Interviewer: The target is the Tat (twin-arginine translocation) pathway signal sequence protein from Cohaesibacter, possibly just one domain of it: MTTMKDYLKKLCFASLFTLAVADASANGTLGIELNNAVNHDSVCRLSFQIHNGLDHPLEAIGLEVVLLDKEGLATDFLMLRAGNMPKGKRRIRQFNLPDVNCNTLGEVLINDISECAAGDLDANGCLAALVPSSRIDIKLGL

The starting minibinder is: MAETKKYRLMLFDSEDDSAKPVGEVDVEIPVDADPFKEMVEAAEELMEALGVTADDYVLRALDN

Designer: Every structure and every effect on binding described here is a computational prediction, not an experimental measurement.

Interviewer: What does S14Y do in the binder?

Designer: It ranks about level with the parent sequence. S14, in a loop, only grazes the target's R91 and R93. Tyrosine lies against both and hydrogen-bonds to R91, but these contacts bring no net gain, and serine stays.

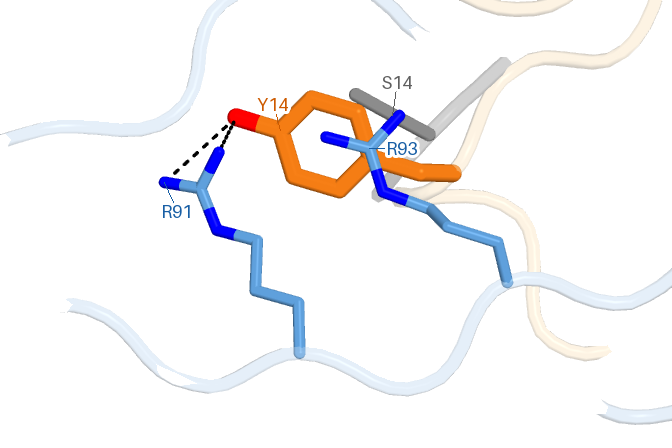
S14Y near target R91 and R93, with the old side chain gray, the new one orange and target residues blue. In every panel, a dashed line is a polar contact in that particular model; the text follows the consensus of the predictions, so the two can differ.

Interviewer: And Y57E, in the binder's third strand?

Designer: The calculation strongly disfavors it. Y57 pairs its backbone with target R81 and rests its side chain against that arginine. Glutamate might seem a natural partner for arginine, but the mutant has no reliable docked position, so its contacts cannot explain the loss.

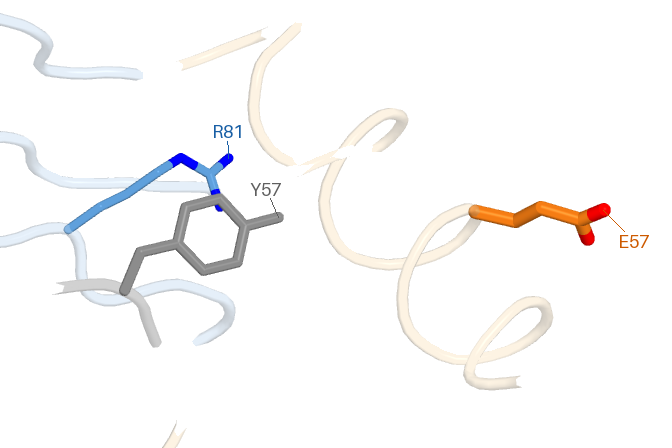
Y57E laid onto the parent's pose, beside target R81.

Interviewer: What about A61V, further along that strand?

Designer: It is expected to reduce affinity. A61 makes a backbone hydrogen bond with target F77, whereas valine hardly reaches F77. The binder shifts, its F12 moving from target F95 to P98 and its P35 leaving target M79. The branched side chain may fit poorly in this strand pairing.

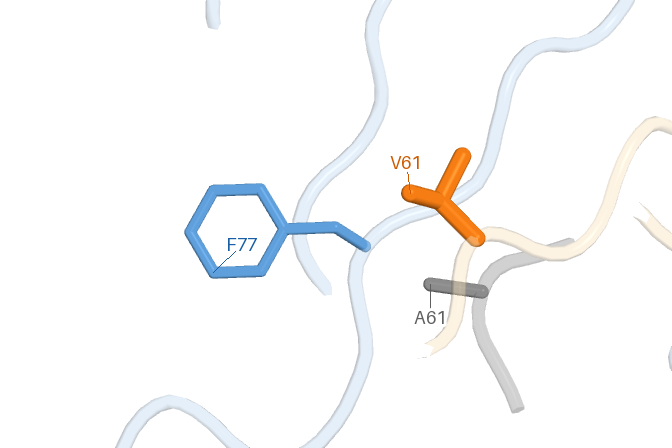
A61V beside target F77.

Interviewer: How does L59I fare?

Designer: It ranks lower. Isoleucine keeps leucine's backbone pairing and side-chain contact with target M79, but elsewhere the binder's M39 loses M79, and its F12 and A19 lose target F95 and Q94. Branching nearer the backbone perhaps disturbs the surrounding fit.

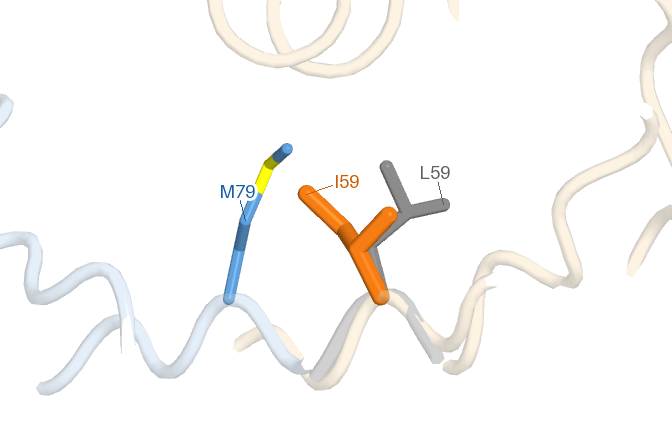
L59I against target M79.

Interviewer: What happens with P35A, in the binder's helix?

Designer: The ranking hardly moves. Alanine touches target M79 just as proline does, though binder D56 loses contact with target A82. The proline ring seems dispensable in this pose, but the parent sequence keeps it.

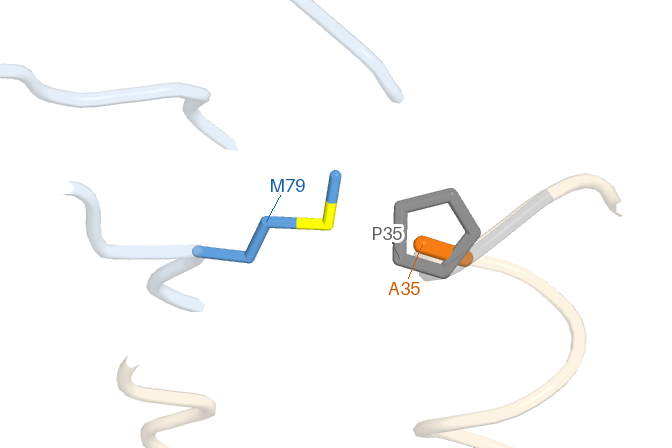
P35A beside target M79.

Interviewer: And M39E+L59M?

Designer: That mutant ranks far lower, with no dependable model of the complex. In the parent sequence, helix residue M39 and strand residue L59 both lie against target M79. Putting a charge into that nonpolar cluster is a plausible cause, but the two substitutions cannot be separated.

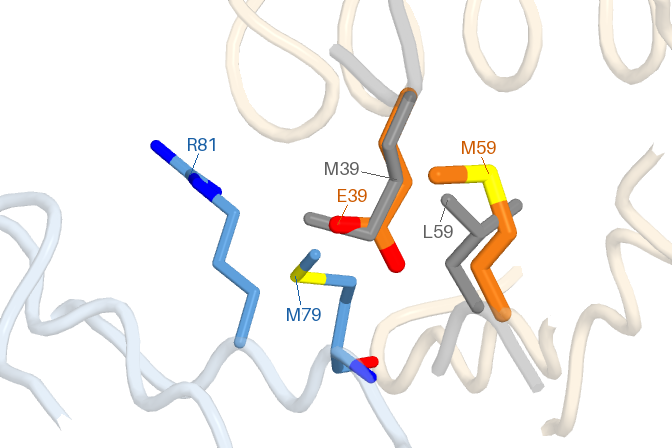
M39E+L59M near target M79 and R81.

Interviewer: What does V58M do?

Designer: It is expected to enhance affinity, and it becomes the parent sequence. V58, in the third strand, touches target L80 and F95. Methionine keeps both and also reaches L78 and L97, while binder F12 gains target N96. The longer nonpolar side chain probably covers this hydrophobic patch more fully.

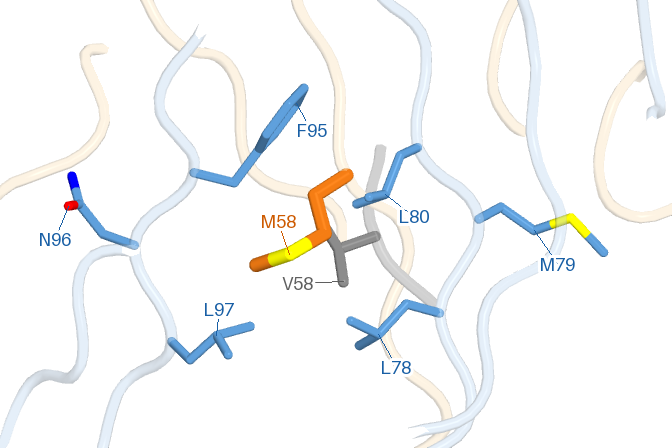
V58M among target L78, L80, F95 and L97.

Interviewer: What about V40P, in the helix?

Designer: It is heavily disfavored by the calculation. V40 just brushes target R81, and proline finds no consistent partner. Nearby, binder F36 gains target E64 but loses R81 and E115. Proline restricts the backbone and lacks an amide hydrogen, so it may alter how the helix presents F36 in this pose.

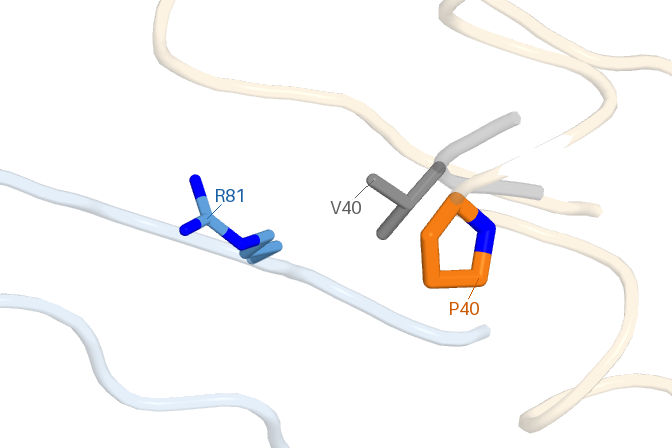
V40P near target R81.

Interviewer: How does D56V+M58L come out?

Designer: It ranks higher and is the new parent sequence. Binder D56 has a salt bridge with target R93 and a hydrogen bond to the G83 backbone. Valine gives these up and sits against L80 and F95. L58 keeps target L78 and F95, trading L80 and L97 for D76 and P98.

The binder also slides along the target strand by two residues: Y57 now pairs with target M79 instead of R81, and L59 with F77 instead of M79. Binder F36 settles against target E64, V65, V66, F77 and N111. Sharing the hydrophobic patch between valine and leucine may favor this register, though neither can be credited alone.

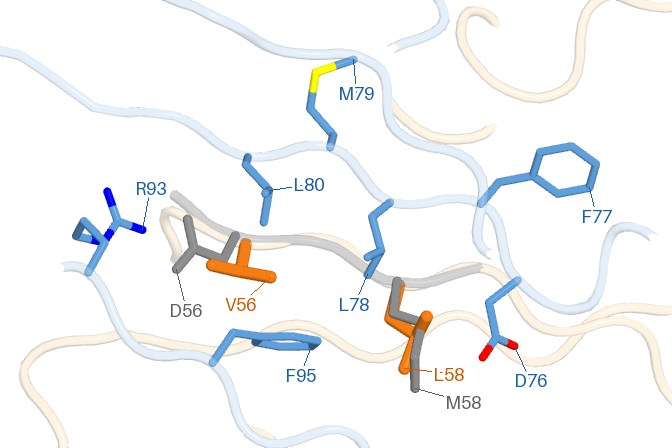
D56V+M58L, with the old binder laid onto the new pose, near target D76, L78, L80, R93 and F95.

Interviewer: And T53D, in a binder loop?

Designer: The calculation is essentially indifferent. Neither threonine nor aspartate keeps a lasting contact with the target, so the charge presumably faces solvent. T53 stays.

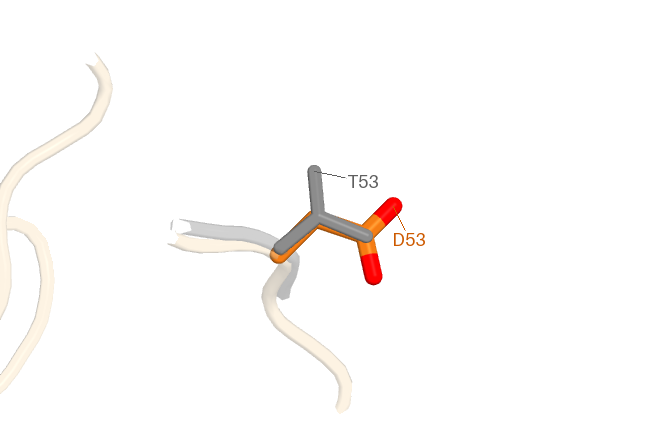
T53D, with no target residue close enough to be drawn.

Interviewer: What about F36H+A61T?

Designer: Expected affinity is about the same, and the pair is not kept. On the helix, histidine retains target E64 and F77, loses V66 and N111, and hydrogen-bonds to the backbone of V65 and L78. On the strand, threonine pairs with target T75, which alanine only skims. Binder D55 loses its backbone bond to target R81, and the gains and losses may cancel.

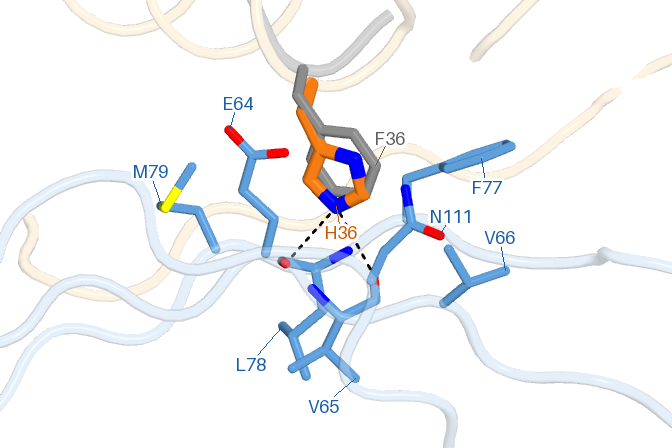
F36H among target E64, V65, V66, F77, L78 and N111.

Interviewer: How does S18Y+F36N fare?

Designer: The calculation disfavors it. In the binder's loop, tyrosine leans on target N96, which serine scarcely meets. N36 hydrogen-bonds to target N111 and the V65 backbone but loses V66, while binder K37 gains salt bridges with target E64 and D112. These polar contacts may not make up for the lost aromatic ring, although S18Y could also be responsible.

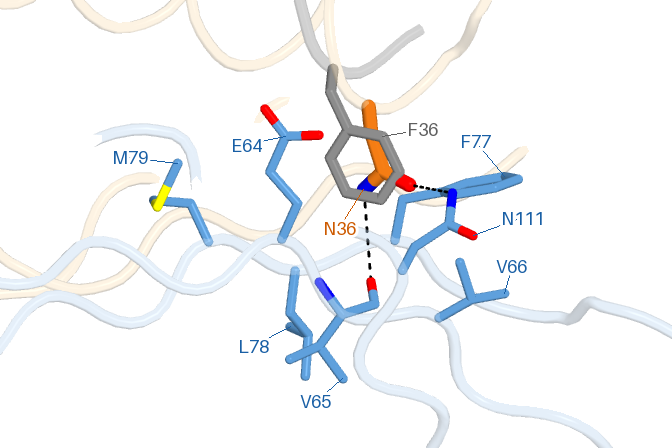
F36N among target E64, V65, V66, F77 and N111.

Interviewer: And A19D, in the same loop as S18?

Designer: It leaves the ranking much as it is. Alanine rests against target N96, and aspartate hydrogen-bonds to it instead. The exchange appears to be even, and A19 remains.

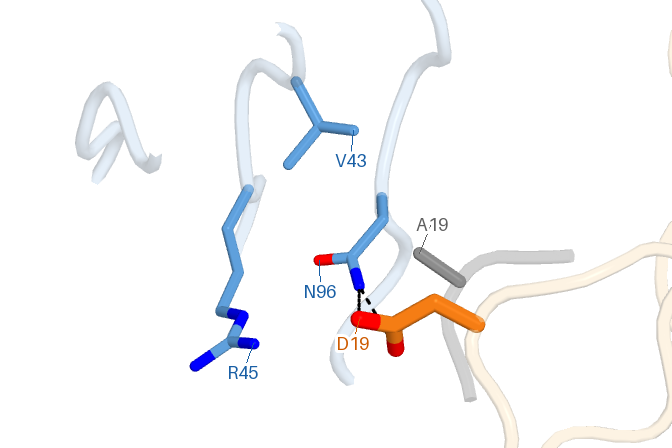
A19D near target V43, R45 and N96.

Interviewer: What does Y57G do?

Designer: It ranks about equal to the parent sequence. Tyrosine touches target M79 and R81 and hydrogen-bonds to R81. Glycine keeps only the backbone pairing with M79, while binder D17 gains a salt bridge with target R45. In this register the backbone seems to matter more than the side chain. Y57 is retained.

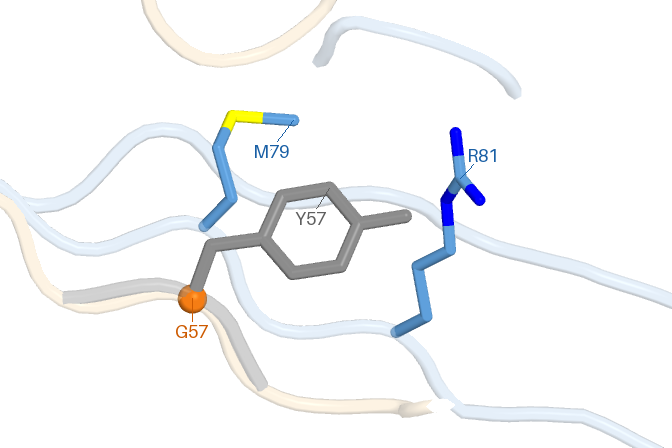
Y57G beside target M79 and R81.

Interviewer: What about V40P on the present parent sequence?

Designer: This time it is favored by the calculation and carried forward. Since the slide, binder position 40 lies against target M79, and proline preserves that contact. Binder A61 gains backbone pairing with target T75, and A19 reaches target V43, though some contacts go, including binder D55's backbone bond to target R81. The changed pose probably explains the reversal, with proline now helping to seat the helix and strand.

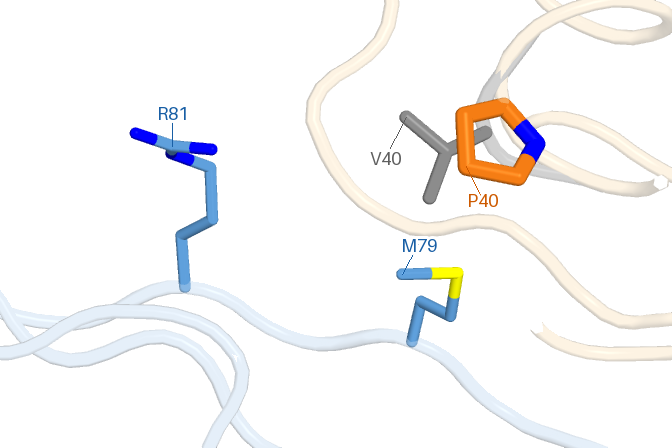
V40P near target M79 and R81.

Interviewer: How does L59F come out?

Designer: It is predicted to reduce affinity. Phenylalanine keeps leucine's backbone pairing with target F77 and adds side-chain contact with F77 and M79. Yet the binder's P35 and M39 lose F77, and its F36 loses target V65. The ring may crowd the helix away, a cost that new salt bridges elsewhere apparently do not repay.

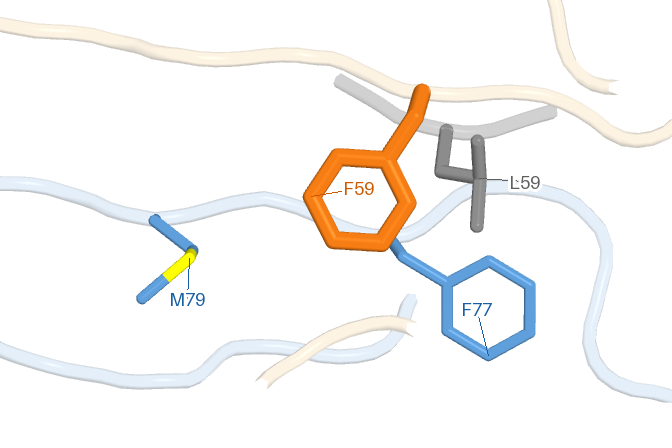
L59F against target F77 and M79.

Interviewer: And Y57F+L58E?

Designer: It ranks far lower. F57 keeps tyrosine's backbone pairing and contact with target M79. L58 lies against target D76 and L78, and glutamate still touches L78 but brings its negative charge close to D76. Repulsion beside a hydrophobic patch is the likelier cause, although neither substitution is assessed alone.

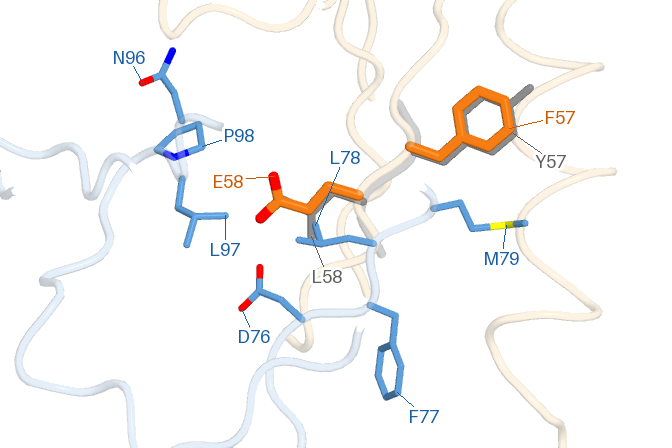
Y57F+L58E near target D76, L78 and M79.

Interviewer: Which design ranks highest overall?

Designer: The one carrying V40P+D56V+V58L. It ranks far above the start, and its interface is predicted with confidence: MAETKKYRLMLFDSEDDSAKPVGEVDVEIPVDADPFKEMPEAAEELMEALGVTADVYLLRALDN

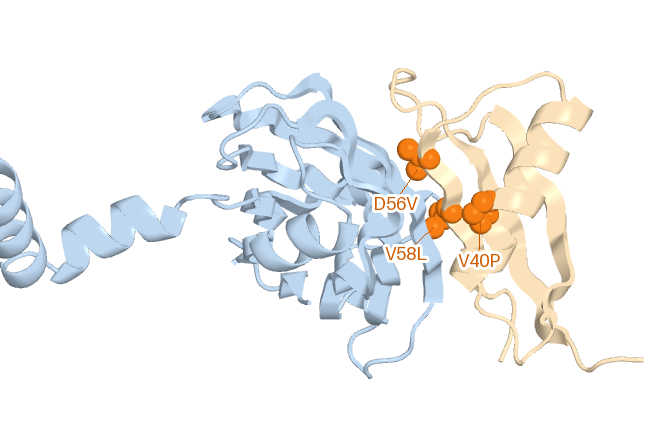
The final complex, with the target pale blue, the binder pale orange and side chains that differ from the start as orange spheres.

Interviewer: So what does this target want from a binder?

Designer: The predictions favor a strand that pairs with the target's own, with binder Y57, L59 and A61 bonding through their backbones to target M79, F77 and T75. At the alternating positions, they favor aliphatic side chains: V56 against target L80 and F95, and L58 against L78. Binder F12 covers target F95 and P98, while binder R60 and D17 form salt bridges with target D76 and R45.

On the strand's other face, the modelled helix covers target F77 and M79 with nonpolar P35, F36, M39 and P40, and F36 also reaches target V65 and V66. Proline at 40 is favored only in the shifted register. Leucine remains the preferred residue at 59, ahead of isoleucine in the early pose and phenylalanine in the later one.

The predictions argue against acidic residues in the nonpolar core: every mutant with glutamate at binder position 39, 57 or 58 ranks far lower, though only Y57E stands alone. Extra hydrogen bonds from the loops bring no computed gain. The predictions favor keeping the strand pairing intact and both hydrophobic faces covered, without crowding the helix.